# A Seminar Walk Along One Helix: Substitutions in a Minibinder Against a Nucleotidyltransferase

Let's begin with the surface. The target was an aminoglycoside nucleotidyltransferase from Deinococcus, a member of an enzyme family that disables aminoglycoside antibiotics by attaching a nucleotide to them. The binder covered a patch of mixed character. At one end sat the target's Phe142, Tyr143, Gly144 and Val145, with the basic Arg148 and Lys150 nearby. In the middle lay a greasy stretch, Ala66, His67, Phe76 and Leu83. Around these were acidic residues, Asp40, Asp41, Asp74, Asp81 and Glu101, and the basic Arg78.

Target sequence: MLHPDTLPLVQAFAQAGVTCWLIGGQAVEVLCGGNVRPHDDIDFLVREGDGARAVAVLEGLGFTHAHGSLAAGDVFYRRGDVLVDLVPIRDDVDPPRTVGELASIVWPAGIFTTYMVEWAGVRVPTLTPAGHRAMKGVVATFYGVELREKDRADLAALATLSQ

The binder was a 69-residue helical minibinder. Its second helix made nearly all the contacts, and Arg6 on the first helix added salt bridges to the target's Asp40 and Asp81.

Starting design: MRRRERLEEAEREFLEAAEEAREYLEKLLEAIKSEDASDEEIRKLYIRFLYYMKMATFYALKMRAILNN

Predicted starting complex, target first:
Amino acid sequence: MLHPDTLPLVQAFAQAGVTCWLIGGQAVEVLCGGNVRPHDDIDFLVREGDGARAVAVLEGLGFTHAHGSLAAGDVFYRRGDVLVDLVPIRDDVDPPRTVGELASIVWPAGIFTTYMVEWAGVRVPTLTPAGHRAMKGVVATFYGVELREKDRADLAALATLSQ
Amino acid sequence: MRRRERLEEAEREFLEAAEEAREYLEKLLEAIKSEDASDEEIRKLYIRFLYYMKMATFYALKMRAILNN
């Protein structure tokens, strides 16, 4: 099930001119038509230059800072029991880059290609299915860890998609 | 999922991540004290420690969110 705050957040960011990409469990739900697994958090990549504006959007919606910072490489905001994670990226260079603590991750060219998916009349910017799969692999490789069970479930769901 | 079940799951995930972080912190200390460990090996252990710390942090935030709602 898509979280009820996801589409309002997508719309609010779009209205504010924030370039972003829905990622994580909510993105897998959107790409796979829903009912993949339970999700309680909402994750976005955001263009670095739009980070402050994205934070202002969240604050205007009643979210408050919970942890981290844009400069550190990701930041969590909270409203009620909802956590929103923003991860700034530089998409104006190739290969693209994350920032702060994540700056040393080596991303393949084209990984953050925008893919638009329509859900309930809302155009949702996200990564391609291949981009989502690659991101999970790159992150696991960077940290030297095995994929989590939830990541394997997401990959299985994404595997049902062409391209 | 019910609030209690969500909280219990988040706590379980937190404790699991925290235990992994503790184990890698110990491995990191051992590697730092070893004359044979390379800087690369030490960096890899540190990066894994950071991963599990970030996971524990996320689940701590999640528990706080659930409890304060």

Nobody measured binding here; the structures and the outcomes alike came out of a structure prediction model. Each step below was compared with the working design of that moment.

## Y51I and F58W

In the Y51I, F58W variant, predicted recognition of the target was far poorer than in the working design, which stayed as it was. Both positions lie on the binder's second helix. Tyr51 had packed against the target's Tyr143 and Val145, and Phe58 against Asp41, Phe76 and Leu83. The variant had no reliable modelled pose, so its new contacts can't be read. One possible reason is size: isoleucine is smaller than tyrosine, and tryptophan bulkier than phenylalanine. The pair can't be separated.

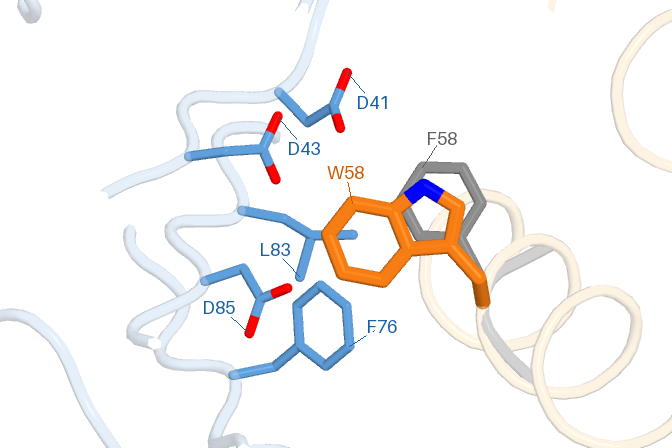
F58W laid onto the earlier design's pose, near the target's Asp41, Phe76 and Leu83, with the old side chain in gray, the new one in orange and target residues in blue. Only one of the repeated predictions is pictured each time, with dashes for its possible hydrogen bonds; the description keeps to bonds found in a majority of the models.

## Y51Q and A65F

Predicted affinity after Y51Q and A65F stood far below that of the working design, and neither substitution was kept. Tyr51 was again the residue against Tyr143 and Val145, while Ala65, further along the same helix, had rested on the target's Arg78 and Asp81. Once more the model gave no pose to trust. Glutamine has no aromatic ring to offer Tyr143, which may have hurt, but the larger phenylalanine at 65 could equally be to blame.

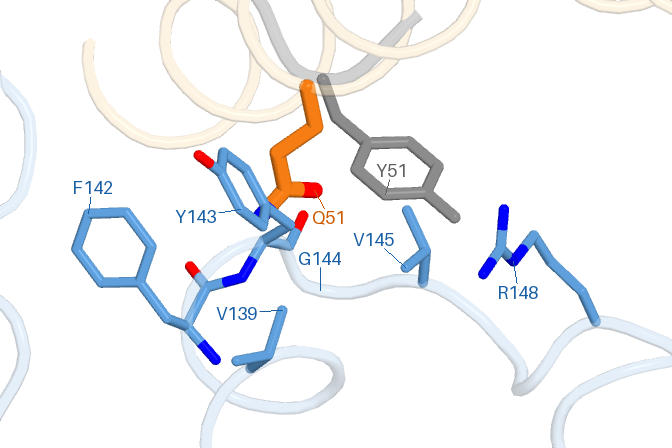
Y51Q laid onto the earlier design's pose, with the target's Phe142, Tyr143, Val145 and Arg148 among the residues drawn.

## I47Q, A65W and I66R

On the matter of I47Q, A65W and I66R, predicted binding suffered badly, and the working design was unchanged. Ile47 had covered the target's Phe142 and Tyr143; Gln47 kept only Tyr143. At 65, tryptophan touched Gly80 and Asp81 but gave up alanine's contact with Arg78. Ile66 had only grazed Asp81, and Arg66 found no lasting contact. Elsewhere, the binder's Lys62 lost its packing on Asp40, and Asn69 its packing on Asp81. Tryptophan is far larger than alanine, so crowding at 65 is a fair inference, though not an isolated one.

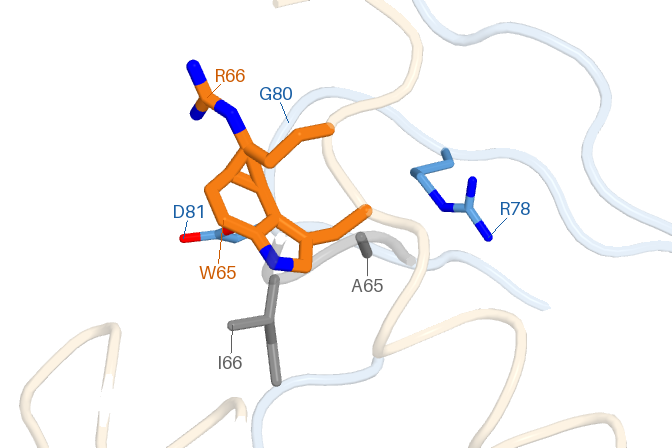
A65W and I66R beside the target's Arg78, Gly80 and Asp81.

## L61H, K62H and N69K

With L61H, K62H and N69K engineered in, the target was predicted to find the binder a far looser partner, so none was carried forward. Leu61 had sat on the target's Ala66, His67, Phe76 and Leu83. His61 kept Ala66 and Leu83, and gained a hydrogen bond to the backbone of Ala66. His62 still packed on Asp40 but lost lysine's salt bridge. Lys69 gave up Gly80 and Asp81 for a faint touch on Arg78, and the binder's Arg64 came close to that same arginine, like charge facing like. Histidine is more polar than leucine, which probably suited the greasy patch less well.

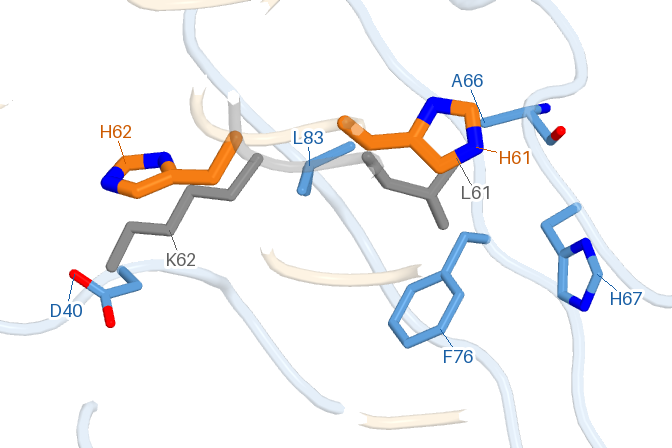
L61H and K62H near the target's Asp40, Ala66, His67, Phe76 and Leu83.

## Y52M and N69D

Here Y52M and N69D lowered predicted binding by a wide margin, and the working design stood. Tyr52, on the second helix, had packed on the target's Val145; Met52 held nothing steadily. At the binder's tail, Asn69 had lain on Gly80 and Asp81, while Asp69 kept only Asp81. Two negative charges so close together would be expected to repel. The binder's Lys54 gained a salt bridge with Glu101, and Lys62 lost its packing on Asp40. How much each substitution cost remains unknown.

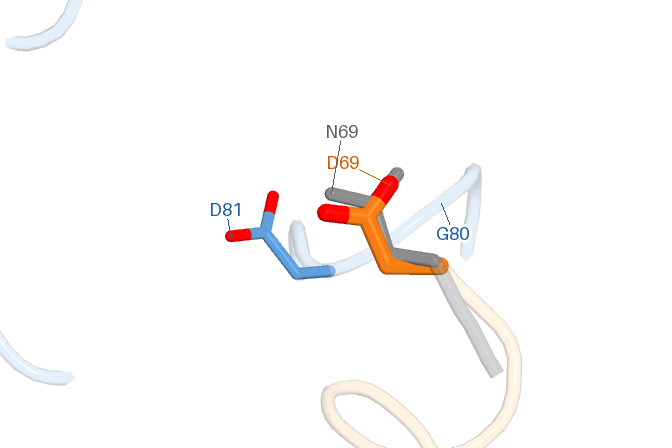
N69D beside the target's Gly80 and Asp81.

## Y51F and F58M

In the Y51F, F58M variant, recognition was predicted to be far poorer than in the working design, which was retained. Phe51 held on to both of tyrosine's partners, Tyr143 and Val145. Met58 kept the target's Phe76 but lost Asp41 and Leu83. Met1 picked up contact with Pro38, while Lys62 let go of Asp40. Methionine lacks phenylalanine's flat ring, and that may have left the middle of the interface less well filled. Losing the tyrosine hydroxyl can't be ruled out as a contributor.

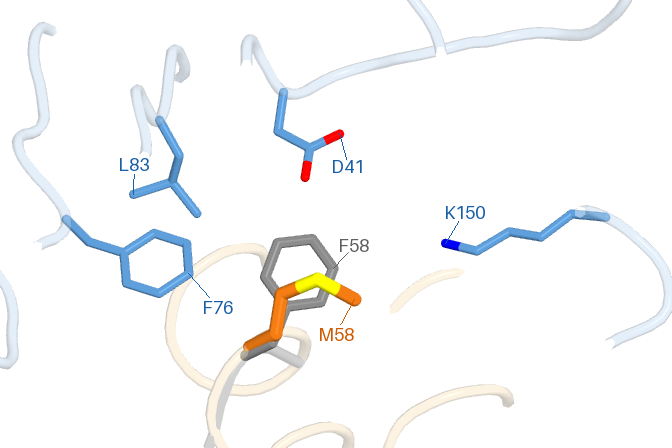
F58M with the target's Asp41, Phe76, Leu83 and Lys150.

## R6K and N68E

Predicted affinity after R6K and N68E stood about level with that of the working design, and the pair was not adopted. Arg6, on the first helix, had bridged the target's Asp40 and Asp81; Lys6 only brushed them. Near the end of the second helix, Asn68 had barely met Arg78, whereas Glu68 formed a salt bridge with it. Opposite charges attract, so the new bridge may have offset the weakened ones.

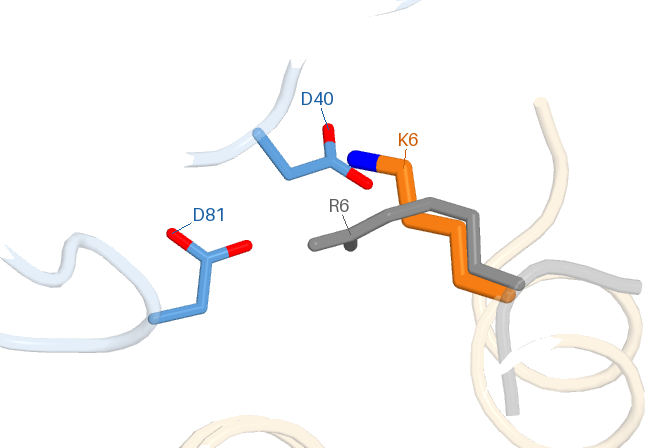
R6K beside the target's Asp40 and Asp81.

## M1R and I47R

On the matter of M1R and I47R, predicted binding improved, and both substitutions entered the working design. Met1 had held no steady contact; Arg1 came loosely near the target's Pro38 and Asp40. Arg47 covered Phe142 and Tyr143, just as Ile47 had. Lys54, itself unchanged, added a salt bridge with Glu101 to the one it had with Asp74. With packing at 47 preserved, the likelier source of the gain was extra positive charge facing an acid-rich surface. The two arginines came together, so their shares are unknown.

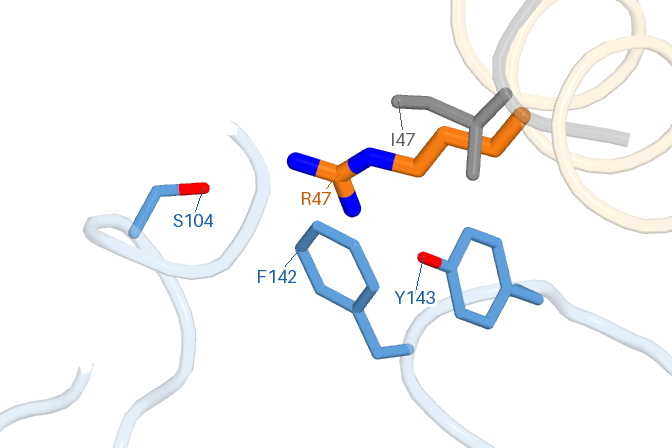
I47R near the target's Ser104, Phe142 and Tyr143.

## Y51V, L61S and K62R

With Y51V, L61S and K62R engineered in, the target was predicted to find the binder a far looser partner than the new working design, which remained in place. The substitutions touched three established contacts: Tyr51 on Tyr143 and Val145, Leu61 on the greasy patch, and Lys62 with its salt bridge to Asp40. No dependable pose came back. Serine is small and polar where leucine had been large and greasy, a plausible cause, but the trio can't be untangled.

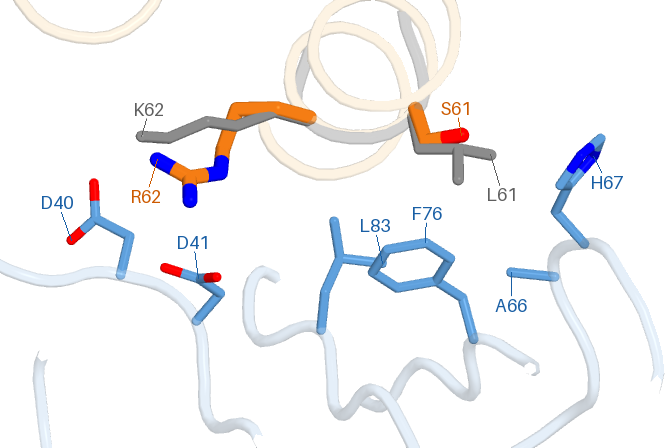
L61S and K62R laid onto the earlier design's pose, with the target's Asp40, Ala66, His67, Phe76 and Leu83 among the residues drawn.

## R48K, K62L and N69A

Here R48K, K62L and N69A raised predicted binding, and all three were carried forward. On paper they gave up polar contacts. Lys48 still packed on the target's Gly144 but lost arginine's hydrogen bond to that residue's backbone. Ala69 kept Gly80 and Asp81 without asparagine's hydrogen bond to the backbone of Asp81. Leu62 dropped lysine's salt bridge with Asp40, yet stayed packed on it and added Leu83. That new contact between greasy side chains may have outweighed the losses, though the three changes were not tested apart.

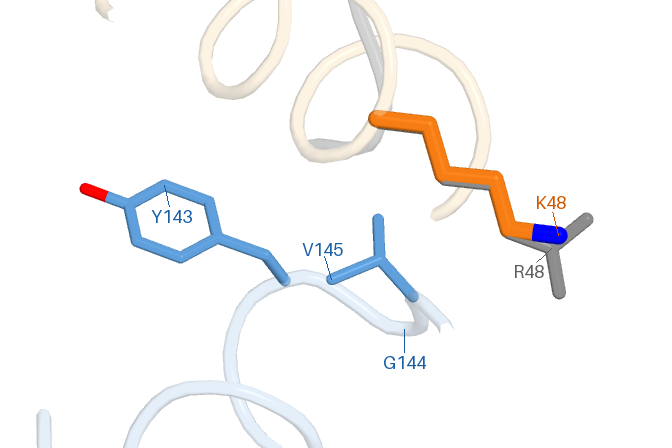
R48K beside the target's Tyr143, Gly144 and Val145.

## I32V, L50Q and K54R

In the I32V, L50Q, K54R variant, predicted recognition was about equal to that of the working design, so nothing changed hands. Residue 32, on the first helix, had no steady target contact before or after. Gln50 swapped a faint touch on Glu101 for one on Tyr143. Arg54 kept lysine's salt bridges with Asp74 and Glu101 and also packed on Tyr143, while Ala65 gained Leu83. Lysine and arginine are both positively charged, which fits the even result.

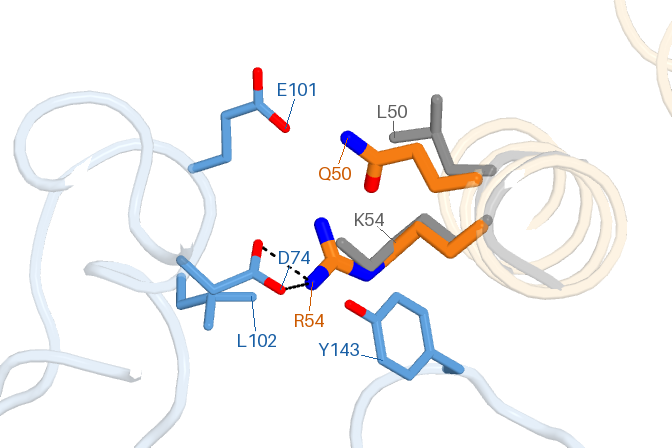
L50Q and K54R near the target's Asp74, Glu101, Leu102 and Tyr143.

## R6Y and Y59L

Predicted affinity after R6Y and Y59L stood plainly below that of the working design, and both were dropped. Tyr6 lost the salt bridges to the target's Asp40 and Asp81 and found no steady replacement. Leu59 lost tyrosine's hydrogen bond to Lys150. Arg1 also lost its salt bridge with Asp40, and Ala69 its packing on Gly80; Lys54 packing on Glu101 and Phe58 packing on Asp40 were the gains. Uncharged tyrosine can't replace arginine's pairing with aspartates, a likely part of the cost, with Y59L perhaps supplying the rest.

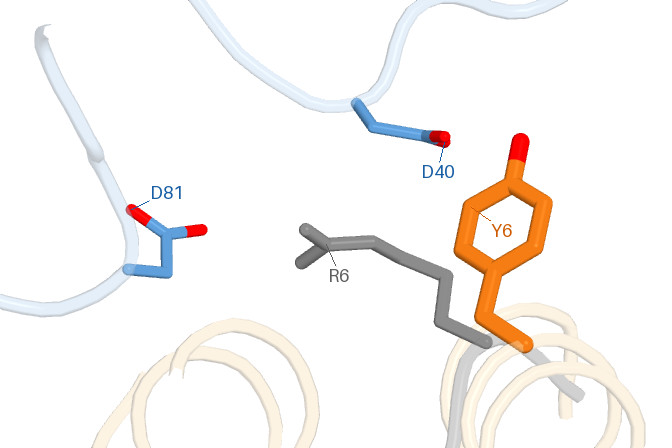
R6Y beside the target's Asp40 and Asp81.

## K48N, Y51S and K54Q

On the matter of K48N, Y51S and K54Q, predicted binding suffered severely, and the working design was kept. Lys48 had packed on Gly144, Tyr51 on Tyr143 and Val145, and Lys54 had bridged Asp74 and Glu101. The model settled on no convincing pose for the variant. Glutamine carries no charge, so it could not have restored the salt bridges at 54. That may explain part of the drop, alongside the loss of Tyr51's ring.

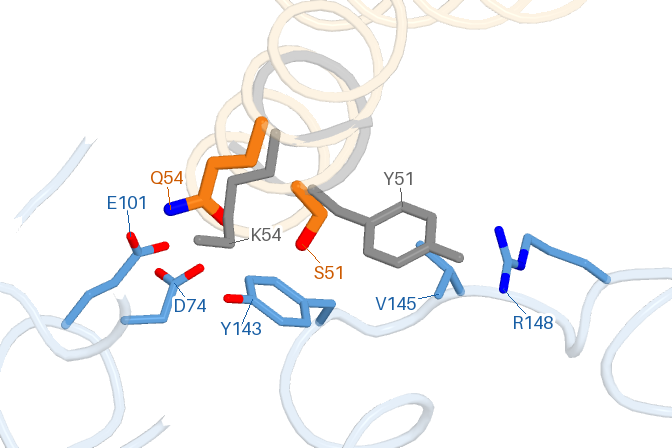
Y51S and K54Q laid onto the earlier design's pose, with the target's Asp74, Glu101, Tyr143, Val145 and Arg148.

## L50Q and A65V

With L50Q and A65V engineered in, the target was predicted to find the binder an essentially unchanged partner, and the working design stayed put. Gln50 again traded a light touch on Glu101 for one on Tyr143. Val65 kept alanine's contacts with Arg78 and Asp81 and added Leu83. Valine is only modestly larger than alanine, which probably let it fit where the big aromatics had come with heavy losses.

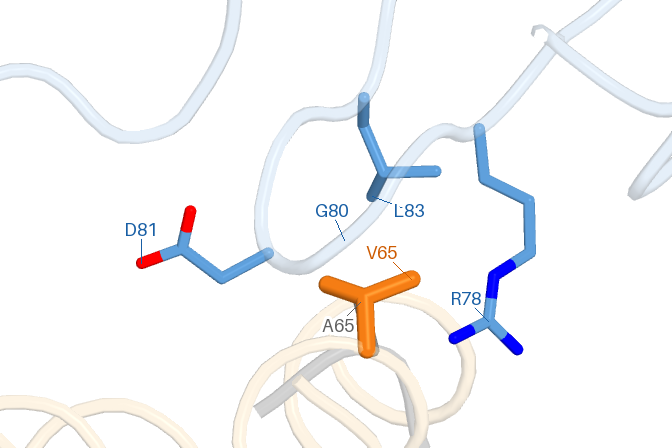
A65V near the target's Arg78, Gly80, Asp81 and Leu83.

## K54R, L61V and A65V

Here K54R, L61V and A65V kept predicted binding about steady, and none was adopted. Arg54 preserved both salt bridges. Val61 held the target's His67 and Leu83 but let go of Ala66 and Phe76. Val65 stayed on Arg78 and Asp81, and its backbone formed a hydrogen bond to Arg78. Valine is shorter than leucine but still greasy, so position 61 may have kept enough of its character.

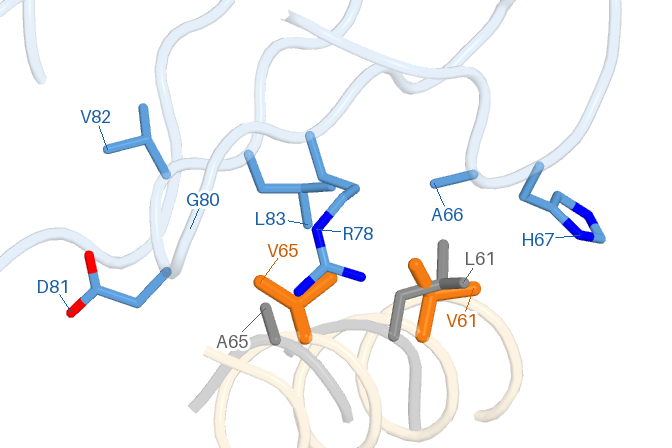
L61V and A65V with the target's Ala66, His67, Arg78, Asp81 and Leu83 among the residues drawn.

## E20K, M55V and L61V

In the E20K, M55V, L61V variant, recognition was predicted to be about equal to that of the working design, which carried on unaltered. Residue 20, on the first helix, met no target residue steadily in either form. Met55 had packed on Arg148; the shorter Val55 scarcely reached it. Val61 again kept His67 and Leu83 only, while Ala65 gained Leu83. That gain may have made up for some of the lost packing.

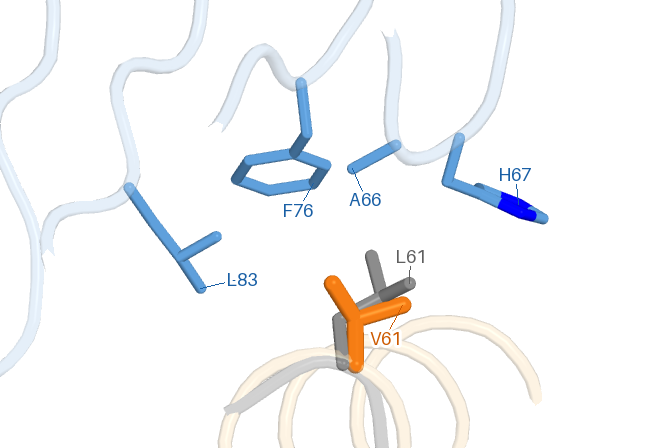
L61V beside the target's Ala66, His67, Phe76 and Leu83.

## R47I, L62K and A69N

Predicted affinity after R47I, L62K and A69N stood plainly below that of the working design, so the three were left out. Each restored the residue of the starting design. Ile47 kept Tyr143 but lost Phe142. Lys62 stayed on Asp40 without Leu83, and its old salt bridge did not return. Asn69 packed on Gly80 and Asp81, as alanine had. Lysine is a poorer match than leucine for greasy Leu83, one likely reason, though the loss of charge at 47 may matter as well.

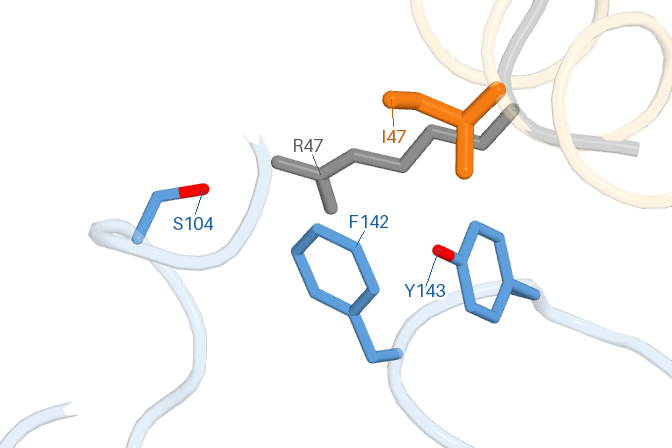
R47I near the target's Ser104, Phe142 and Tyr143.

## Y46F, K54R and I66L

On the matter of Y46F, K54R and I66L, predicted binding was largely unaffected, and the working design held. Residue 46 had no steady contact in either form, and residue 66 only skimmed Asp81 in both. Arg54 kept its two salt bridges and again packed on Tyr143; Phe58 gained contact with Asp40. The preserved charge at 54 fits a level result, while the extra contacts brought no visible benefit.

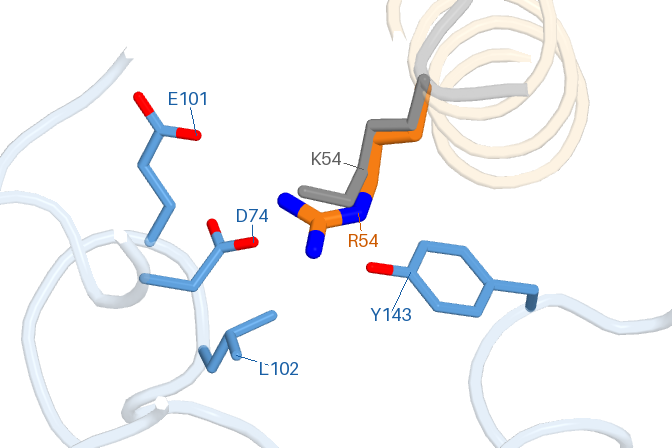
K54R beside the target's Asp74, Glu101, Leu102 and Tyr143.

## E8R, R64D and A65V

With E8R, R64D and A65V engineered in, the target was predicted to find the binder much the same partner, and the substitutions were not taken up. Residue 8 stayed free of steady contact. Asp64 formed a salt bridge with the target's Arg78, where Arg64 had held nothing firmly, and Val65 added Leu83 to Arg78 and Asp81. Opposite charges explain the new bridge, but the contacts don't show why it brought no gain.

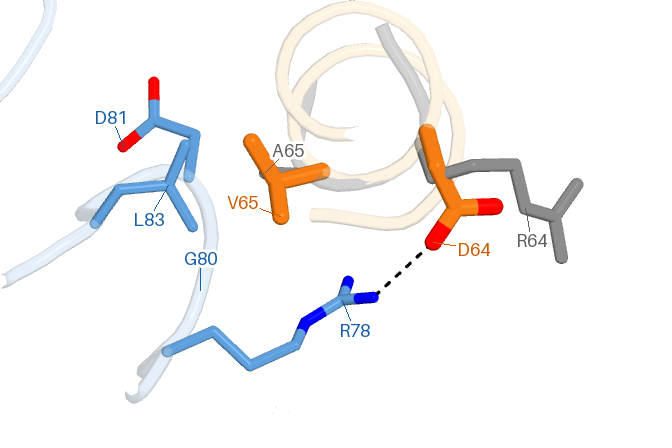
R64D and A65V near the target's Arg78, Gly80, Asp81 and Leu83.

## The design that emerged

The overall best was the working design formed by M1R and I47R, then R48K, K62L and N69A. It was predicted to bind better than the starting design.

Final design: RRRRERLEEAEREFLEAAEEAREYLEKLLEAIKSEDASDEEIRKLYRKFLYYMKMATFYALLMRAILNA

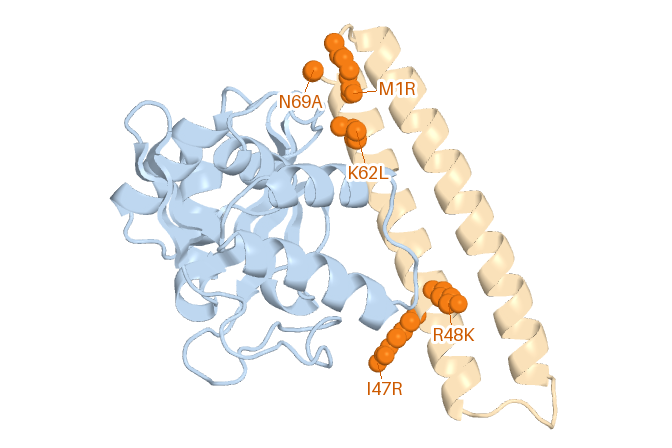
The whole final complex, with the target in pale blue, the binder in pale orange and the side chains that differ from the start as orange spheres.

## What this target wants from a binder

The predictions favor a second helix that presents a different side chain to each part of the surface. Against the target's Tyr143 and Val145, they favor keeping Tyr51: every variant that replaced it fell far behind, even with phenylalanine, though always alongside other changes. Phe58 deserves similar caution, since both of its replacements came with a change at 51.

Over the greasy patch, position 61 wants a greasy side chain. Leucine and valine were compatible with strong predictions, while histidine and serine appeared only in variants that fell far behind. Leucine at 62, reaching Leu83, belonged to a favorable set, and a return to lysine came with a loss. Position 65 wants something small: alanine or valine, rather than phenylalanine or tryptophan.

Facing the acids, a positive charge at 54 looks valuable, and lysine and arginine served about equally. At position 6, arginine or lysine looks safer than tyrosine. Arginines at 1 and 47 arrived together with a gain, so their separate worth is open. At the tail, alanine at 69 is favored, and an aspartate beside the target's Asp81 is best avoided.

The last lesson is one of restraint. Added contacts, even new salt bridges to Arg78, did not reliably improve the prediction, and some polar contacts were given up in a step that did.